Researcher: The target is a DUF6194 domain-containing protein from Alphaproteobacteria, and the sequence here may be one domain of it. Its site mixes exposed aromatic residues with many positively charged ones. The binder is an 86-residue minibinder with three helices.
Target sequence: MTSPDALPVDELIARITTAFPDLAPQPAWGEVTFYYNPGGRLRRGTYVCTIKERDGPNDRASRLDRPGVYRLNFGLPRPDYLERFGPPPPRPAKGRVIEGEHDFTALDRLMPHPVYGWMGWVAILNPSRPSVEALTPLLALSHAKAAAAFARRTA
Starting binder sequence: MEVKINLKAPPEELYNQFIDLVEYLHEEYGDEGISSEEDVFELHKFIDLKLEESEGDPKAFAEEVIDEILEYLNEKMRKEFKEFII

The predicted pose of the binder on its target:
């Protein structure tokens, strides 16, 4: 890892957990998913974002198995996705990535999620501090959506 | 429009049926089914993972996926869920 402005993954995790209340991180092999789950009332909670540090069998386009490389993933509100990327592409075949001219290995550049961009999901590898600051309001919207979904599922 | 899960289907066919069912429960039932895009995303991710973890046992695959889908549904839809199984 040679990007001088990238946040260490532990610092990004600390920022997310400090900024957004009621998170219940769920670690798995090679990734952590941040769920909203106050009181532990759901088995896992409602999705906010994922930090992925290793390639999975169906998600290898970002080459996350490089030392120090990680990817922050989350859903983008539809107007923000459309403004940045246009309409989402069609769903790819299993094991493939979305259509289009994308460099899924680029650091510090918001991009459609390689596998789930068809659903309006985005990703960024090793974001810089200014990039994290710019993305924080979008993560706040994801947190708010997760809280609303939680309320519906626990009502 | 008919979305049914055939429990005797091979795992790849079951996979597509479950993907179709999750999208159907979101698109056609809205808040009465799978109410958010985040839940759809989580279920797609879960189903992708479980197919890969399958040892060629479609019953075990289907049981795990059904149990997961039911976690996203309200009590009324859980009672009606058997209508999608053949």
């Amino acid at each position: 890892m040679t990007s001088p402005d990238a946040l260490p993954v532990d610092e990004l995790i600390a920022r997310i957990t400090t900024a957004f209340p009621d998170l219940a991180p769920q670690p798995a092999w090679g990734e952590v998913t941040f769920y909203y789950n106050p009181g532990g009332r759901l088995r896992r909670g409602t999705y906010v974002c994922t930090i992925k540090e290793r390639d999975g069998p169906n998600d290898r386009a970002s080459r996350l198995d490089r030392p120090g490389v990680y990817r922050l993933n989350f859903g983008l509100p539809r107007p923000d996705y459309l403004e940045r990327f246009g309409p989402p592409p069609p769903r790819p075949a299993k094991g493939r990535v979305i259509e289009g001219e994308h460099d899924f290995t680029a650091l510090d550049r918001l991009m459609p999620h390689p596998v789930y961009g068809w659903m309006g999901w985005v990703a960024i590898l090793n974001p810089s501090r200014p990039s994290v600051e710019a993305l924080t309001p979008l993560l706040a919207l994801s947190h708010a959506k997760a809280a609303a979904a939680f309320a519906r599922r626990t009502a | 429009m008919e979305v049914k899960i055939n429990l005797k289907a091979p795992p790849e066919e079951l996979y597509n049926q479950f993907i179709d069912l999750v999208e159907y429960l979101h698109e056609e039932y809205g808040d009465e089914g799978i109410s958010s895009e985040e839940d759809v995303f989580e279920l797609h991710k879960f189903i992708d993972l479980k197919l890969e973890e399958s040892e060629g046992d479609p019953k075990a695959f289907a049981e795990e996926v059904i149990d997961e889908i039911l976690e996203y549904l309200n009590e009324k839809m859980r009672k009606e869920f058997k209508e999608f199984i053949i």

Modeller: On the target, the aromatics are W29, Y47, Y116, W118 and W121, and the positive charges include R43, R44, R78, R91, K94, K145, R152 and R153. Binder helix 2 runs across the aromatics, while helix 3 brings acids to R43 and R44. All of this, structures and outcomes alike, comes from computation; no experiment has tested any of it.

Researcher: Trial 1 is E to W at position 68, on binder helix 3. The old glutamate forms salt bridges with target R43 and R44. Could this mutation weaken the interaction with the target?

Modeller: Yes, the predicted binding is far weaker, so the starting design stays the working design. The model finds no reliable placement for the variant, so W68 has no contacts to report. Probably the loss of negative charge beside two arginines matters.

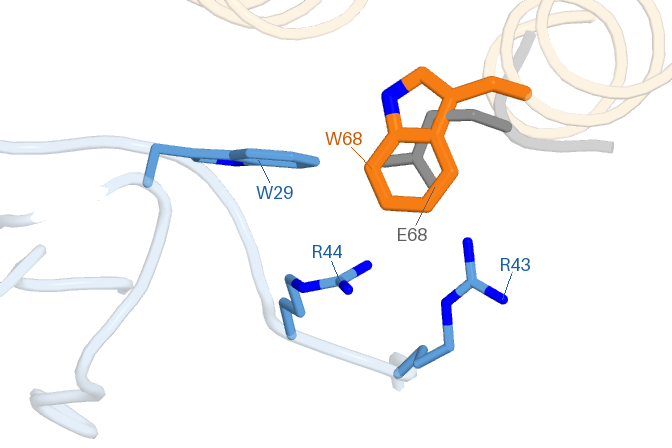
Close-up of E to W at binder position 68 with target W29, R43 and R44; the old side chain is gray, the new one orange and the target residues blue. Only one of the repeated predictions is pictured each time, with dashes for its possible hydrogen bonds; the discussion ignores those that don't recur across predictions.

Researcher: Trial 2 pairs E to L at position 23, on helix 1, with F to A at position 41, on helix 2. E23 only grazes target R91 and W118; F41 packs against target Y47, Y116, M119 and W121. Is the variant worth synthesizing if my goal is tighter binding?

Modeller: No, it is predicted to bind worse, and the working design is unchanged. No dependable pose emerges for either new residue. Alanine is probably too small to replace phenylalanine's broad packing, though the pair cannot be separated.

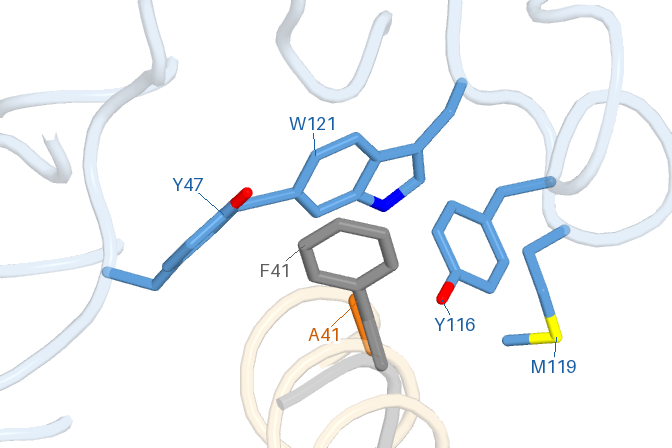
Close-up of F to A at binder position 41 with target Y47, Y116, M119 and W121.

Researcher: Trial 3 is I to Q at position 19, on helix 1, where the isoleucine makes only slight contact with target R91. How would you describe the impact on binding?

Modeller: Negative, by the model's estimate; the working design stays as it was. The variant's position on the target is uncertain, so Q19 shows no readable contacts. So slight an original contact does not explain the loss.

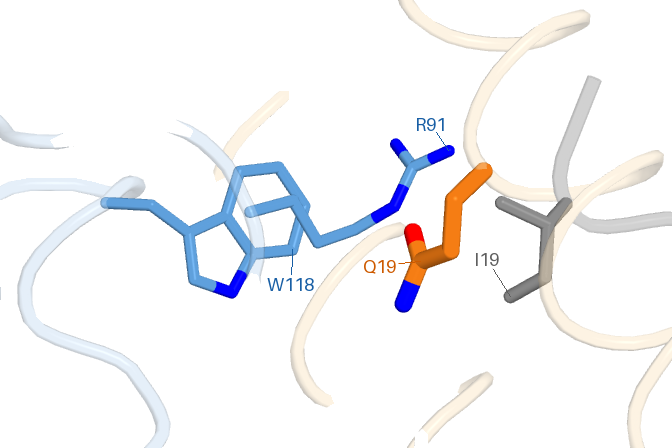
Close-up of I to Q at binder position 19 with target R91 and W118.

Researcher: Trial 4 makes two mutations on helix 2: E to D at position 38 and K to F at position 45. E38 packs on target Y47, W121 and K145 and forms a salt bridge with K145. K45 forms one with target E31. Tell me whether the pair affects how the binder binds.

Modeller: It seems to: predicted binding weakens, and neither mutation is kept. The model cannot place this variant with confidence. Phenylalanine has no charge to pair with E31, which may contribute, but the shared result doesn't say which change costs more.

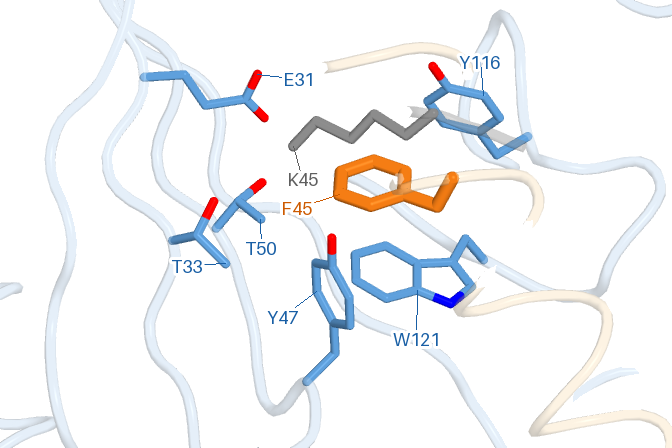
Close-up of K to F at binder position 45 with target E31, T33, Y47, T50, Y116 and W121.

Researcher: Trial 5 is E to Q at position 42, on helix 2. The glutamate packs on target Y35 and Y47 and hydrogen-bonds to Y35. Any binding penalty?

Modeller: None expected, and no bonus either; the working design keeps E42. The pose shifts, and Q42 packs on target T46 and Y47, with its side chain hydrogen-bonded to the Y47 backbone. Elsewhere, binder D39 loses its salt bridge with target R153, while K45 gains packing on Y47. Glutamine is similar in size and still polar, which may be why little changes.

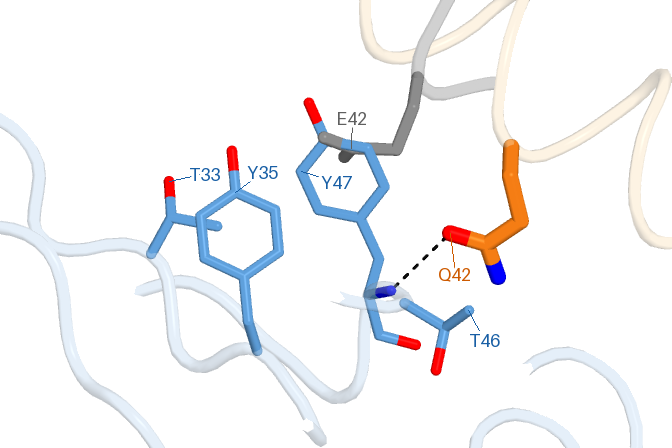
Close-up of E to Q at binder position 42 with target T33, Y35, T46 and Y47.

Researcher: Trial 6 is H to L at position 44, on helix 2, where the histidine packs on target W118. Could it weaken the interaction?

Modeller: Unlikely; the model expects stronger binding, and L44 joins the working design. L44 still packs on W118, and the pose shifts: binder S36 now hydrogen-bonds to target R152, D39 pairs with R152 instead of R153, and F41 reaches W118. A nonpolar leucine probably suits the tryptophan better.

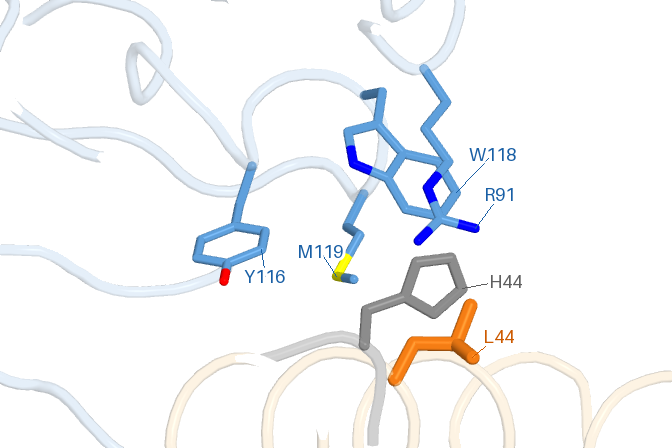
Close-up of H to L at binder position 44 with target R91, Y116, W118 and M119.

Researcher: Trial 7 combines S to P at position 36, in a loop, E to S at 42 and K to G at 45, both on helix 2, and E to R at 64, on helix 3. S36 packs on and hydrogen-bonds to target R152. E42 packs on target T46 and Y47 and pairs with R153. K45 packs on target Y47, Y116 and W121, and E64 forms a salt bridge with R44. Is this variant worth synthesizing for tighter binding?

Modeller: No, it is predicted to bind far worse, and all four mutations are dropped. None of the new residues has a trustworthy position. Arginine at 64 would put like charge near R44, a plausible part of the problem, but the four effects are tangled together.

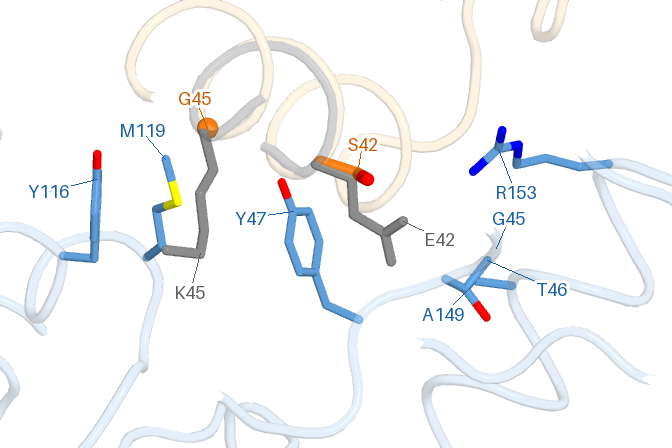
Close-up of E to S at binder position 42 and K to G at 45, the variant laid onto the earlier design's pose, with target G45, T46, Y47, Y116, M119, A149 and R153.

Researcher: Trial 8 is F to M at position 41, on helix 2. In the working design the phenylalanine packs on target W118 and M119. How would you describe the impact on binding?

Modeller: Negative, according to the prediction, so F41 stays. M41 keeps M119 but loses W118, which may explain the drop. Binder L51 gains packing on target K94, while E68 loses its salt bridge with R43.

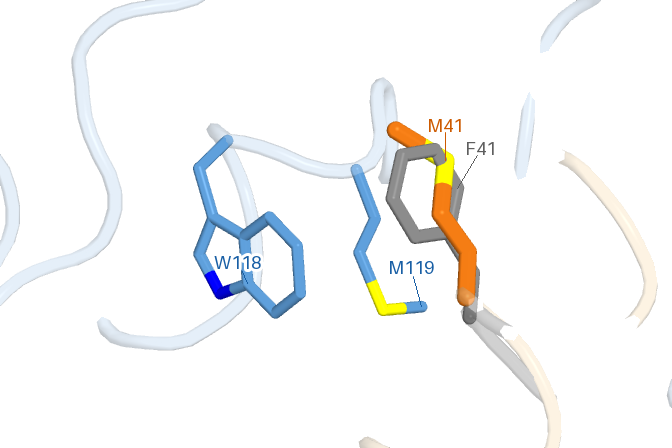
Close-up of F to M at binder position 41 with target W118 and M119.

Researcher: Trial 9 makes four helix 2 mutations: E to A at position 38, F to L at 41, F to Y at 46 and L to Q at 49. E38 pairs with target K145, and F41 packs on W118 and M119. F46 packs on R44, and its backbone hydrogen-bonds to Y47. L49 lightly touches E31 and Y47. Tell me whether this affects how the binder binds.

Modeller: It seems to: predicted binding weakens greatly, and the working design stands. The pose shifts. A38 packs on target Y47, L41 on Y47, Y116 and W121, and both Y46 and Q49 on W29. Binder S36 and D39 lose their contacts with target R152. Those lost polar contacts may outweigh the new packing, but no single mutation can be blamed.

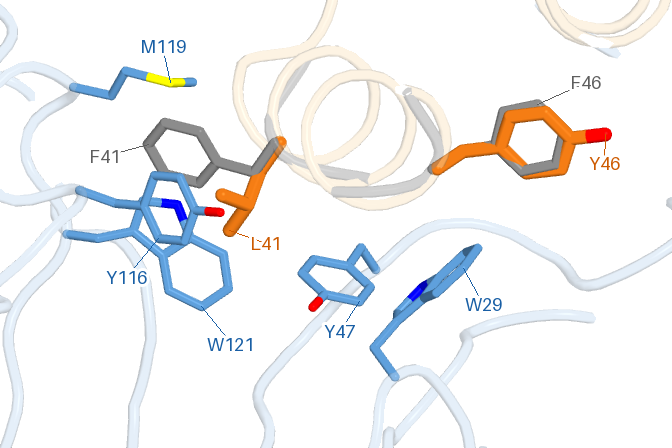
Close-up of F to L at binder position 41 and F to Y at 46, the old binder laid onto the new pose, with target W29, Y47, Y116, M119 and W121.

Researcher: Trial 10 is Y to F at position 15, on helix 1. The tyrosine hydrogen-bonds to target R91 and packs on K94. Any binding penalty?

Modeller: Yes, a penalty is predicted, and Y15 is retained. F15 holds no lasting contact with the target. Phenylalanine lacks the hydroxyl group, so it likely cannot replace the hydrogen bond to R91.

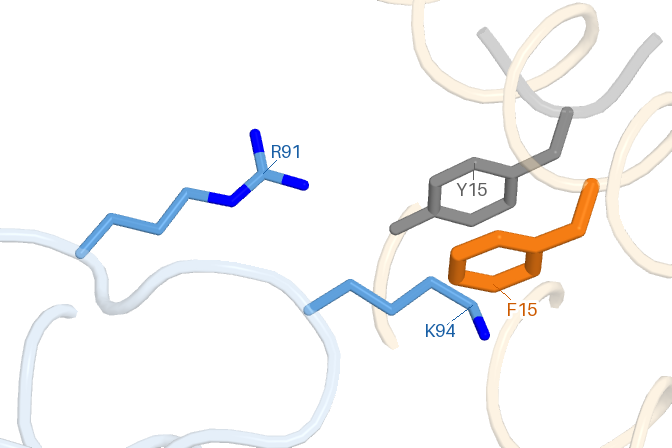
Close-up of Y to F at binder position 15 with target R91 and K94.

Researcher: Trial 11 changes K to P at position 50 and E to L at 53, both on helix 2. K50 lies near target R44, a like charge, and E53 just brushes A28. Could the pair weaken the interaction?

Modeller: Yes, the model expects weaker binding, and the working design is untouched. The binder adopts a different pose, in which neither P50 nor L53 makes a stable contact. Proline fits poorly inside a helix, which may outweigh any relief from removing the lysine, though L53 changes at the same time.

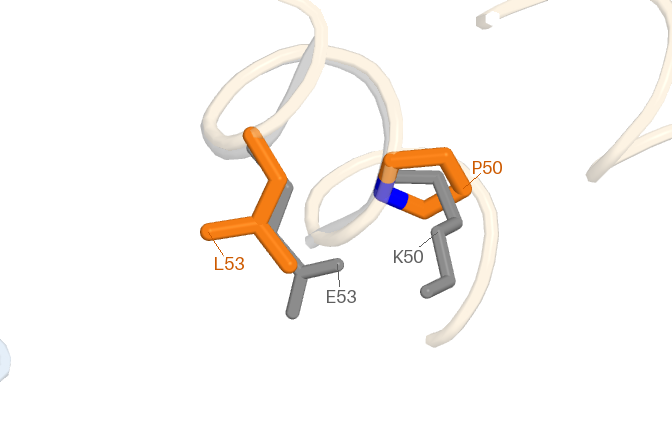
Close-up of K to P at binder position 50 and E to L at 53, the old binder laid onto the new pose, with no target residue close enough to be drawn.

Researcher: Trial 12 is D to Q at position 67, on helix 3, where the aspartate packs on target R43. Is it worth synthesizing for tighter binding?

Modeller: Probably not; predicted binding looks unchanged, and D67 stays. Q67 still packs on R43, which fits the flat result. Binder E37 gains a salt bridge with target R78 and E52 a hydrogen bond to N58, while E71 loses packing on L42.

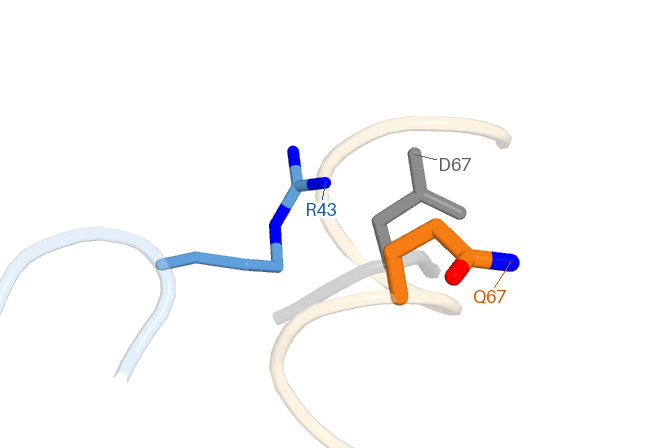
Close-up of D to Q at binder position 67 with target R43.

Researcher: Trial 13 combines Y to L at position 29, on helix 1, with F to E at 41, K to A at 50 and E to K at 53, all on helix 2. Y29 has no steady target contact. F41 packs on target W118 and M119, K50 sits near the like-charged R44, and E53 barely meets A28. How would you describe the impact on binding?

Modeller: Positive, the model suggests, and all four mutations enter the working design. E41 still packs on W118 and M119. A50 removes one positive charge near R44, but K53 brings another. Binder E38 gains a salt bridge with target R152, L44 packs on R91 and L51 on K94; E42 loses T46 and R153. An added acid at 41 may suit this positively charged site, but the credit cannot be divided.

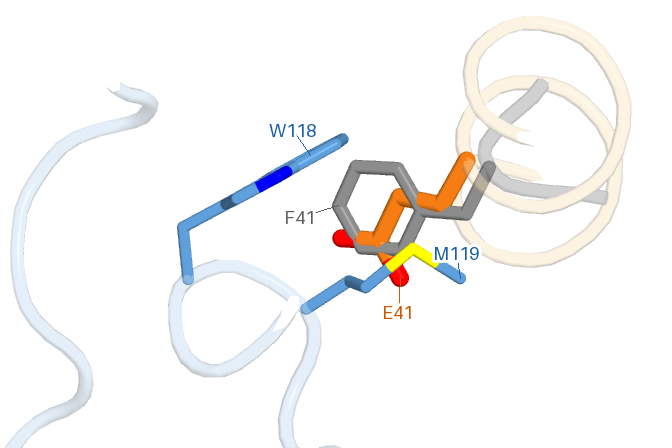
Close-up of F to E at binder position 41 with target W118 and M119.

Researcher: Trial 14 makes two helix 3 mutations: E to K at position 64 and Y to F at 72. E64 forms salt bridges with target R43 and R44; Y72 packs on and hydrogen-bonds to R153. Tell me whether this affects how the binder binds.

Modeller: It seems to: predicted binding falls sharply, and both old residues stay. The model offers no firm pose. Lysine would likely repel the two arginines, and phenylalanine cannot restore the hydroxyl's hydrogen bond, but their shares are unknown.

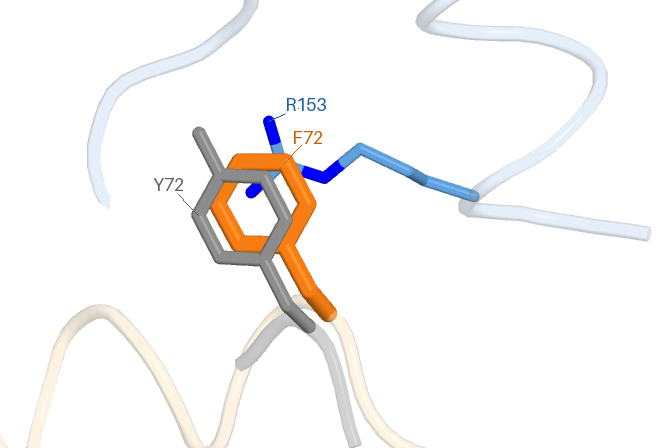
Close-up of Y to F at binder position 72 with target R153.

Researcher: Trial 15 changes I to V at position 19, on helix 1, and E to F at 41, D to H at 48 and E to D at 52, on helix 2. I19 barely reaches target R91. E41 packs on W118 and M119, D48 pairs with R91 and both packs on and hydrogen-bonds to Y116, and E52 packs on P57. Any binding penalty?

Modeller: Yes, a penalty is predicted, and the working design is kept intact. The pose shifts and all four new residues lack steady target contacts. Binder Y15 also loses its hydrogen bond to R91, and E38 its salt bridge with R152. Losing the acid at 48 beside R91 may contribute, but the bundle hides each mutation's share.

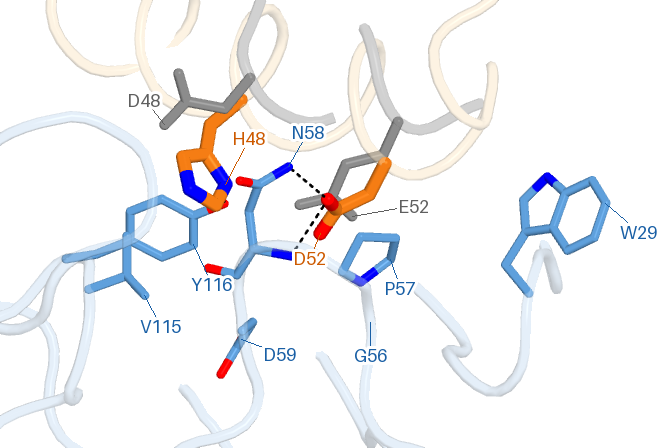
Close-up of D to H at binder position 48 and E to D at 52 with target W29, G56, P57, N58, D59, V115 and Y116.

Researcher: Trial 16 pairs E to M at position 52, on helix 2, with E to R at 55, in the following loop. E52 packs on target P57 and E55 on W29. Could this weaken the interaction?

Modeller: Yes, the predicted weakening is large, and neither mutation is carried forward. M52 and R55 both lack durable contacts, and the pose shifts. Binder E38 loses its salt bridge with target R152, and E41 its packing on W118. Replacing two acids may suit this positive site poorly, but the mutations are not tested apart.

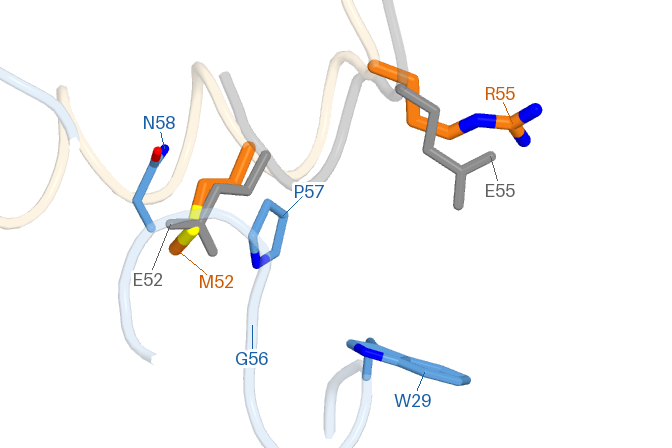
Close-up of E to M at binder position 52 and E to R at 55 with target W29, G56, P57 and N58.

Researcher: Trial 17 is E to P at position 68, on helix 3. In the working design this glutamate forms salt bridges with target R43, R44 and R153. Is it worth synthesizing for tighter binding?

Modeller: No, it is predicted to bind far worse, so E68 remains. The variant has no well-defined pose. Proline carries no charge to pair with the arginines, a likely reason for the loss.

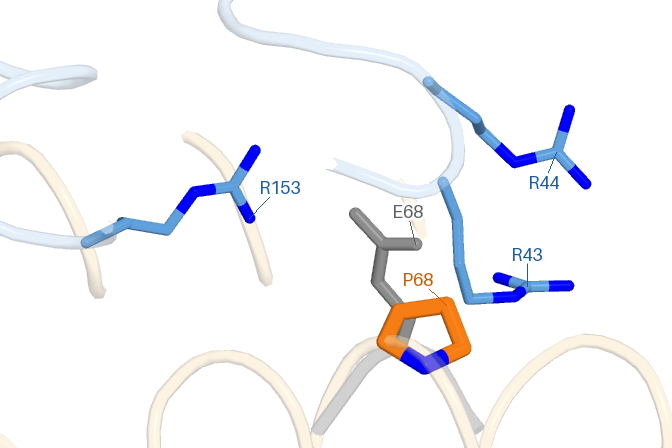
Close-up of E to P at binder position 68, the variant laid onto the earlier design's pose, with target R43, R44 and R153.

Researcher: Trial 18 combines E to V at position 13, on helix 1, with L to W at 49, on helix 2. E13 has no steady target contact; L49 only skims target Y47 and Y116. How would you describe the impact on binding?

Modeller: Positive, by prediction, and both mutations join the working design. W49 packs on target A28 and R44, while V13 still touches nothing steadily. Binder E42 gains a salt bridge with K145, though L44 loses R91. Tryptophan's larger surface probably helps, but V13 is not isolated.

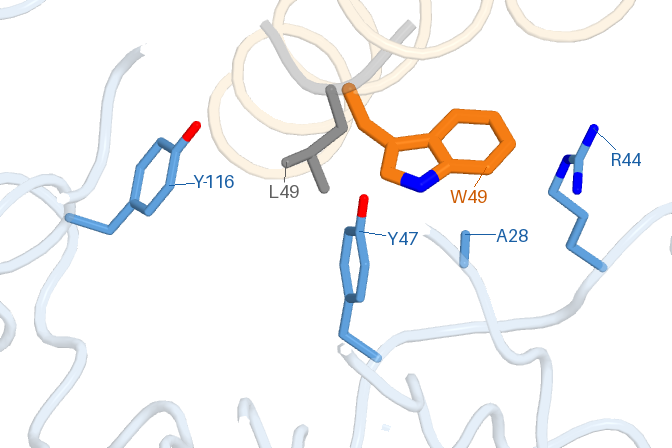
Close-up of L to W at binder position 49 with target A28, R44, Y47 and Y116.

Researcher: Which design is best overall, and what does it carry?

Modeller: The one from trial 18, predicted to bind far better than the start. It carries V13, L29, E41, L44, W49, A50 and K53.
Final binder sequence: MEVKINLKAPPEVLYNQFIDLVEYLHEELGDEGISSEEDVEELLKFIDWALEKSEGDPKAFAEEVIDEILEYLNEKMRKEFKEFII

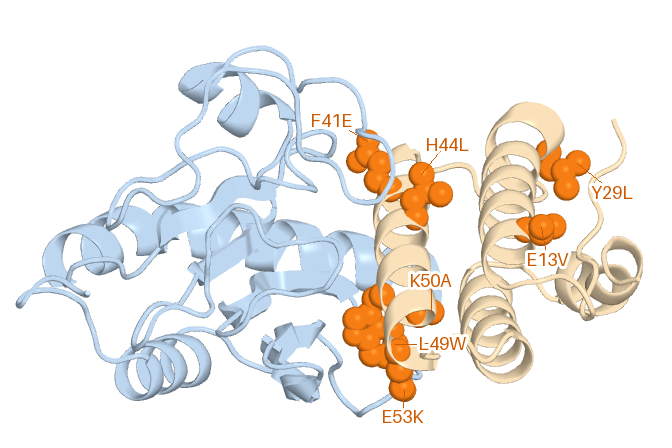
The whole final complex, with the target pale blue, the binder pale orange and the side chains that differ from the start as orange spheres.

Researcher: So what does this target want from a binder?

Modeller: The predictions favor acids facing its arginines and lysines. On binder helix 3, E68 is the clearest case: it pairs with target R43 and R153, and both replacements tried alone cost heavily. E64 pairs with R43 and R44, and positive replacements there appear only in losing combinations. D67 is more forgiving, since glutamine does about as well. On helix 2, E38 and D39 pair with R152, and E42 with K145, though glutamine at 42 was neutral in an earlier pose.

The aromatic patch favors a mixed surface. L44 against target W118 is supported by a mutation tested alone. W49 over A28 and R44 looks useful, with the doubt that V13 came with it. E41 packs on W118 and M119 and pairs with R78; it arrived in a winning group, so its own share is unproven. K45 packs on Y47, Y116, M119 and W121, and its replacements were tried only in losing groups.

Tyrosine hydroxyls also appear to matter. Y15 bonds to target R91, and removing that hydroxyl alone was costly; Y72 does the same with R153, but was tested only alongside a change at 64.

The predictions advise against giving up the acid at 68 and, less certainly, against positive side chains at 64. Proline is also best avoided at 68, and probably at 36 and 50, where it was tried only in combinations. Added positive charge is not always harmful, though: K53 lies near R44 in a group that improved.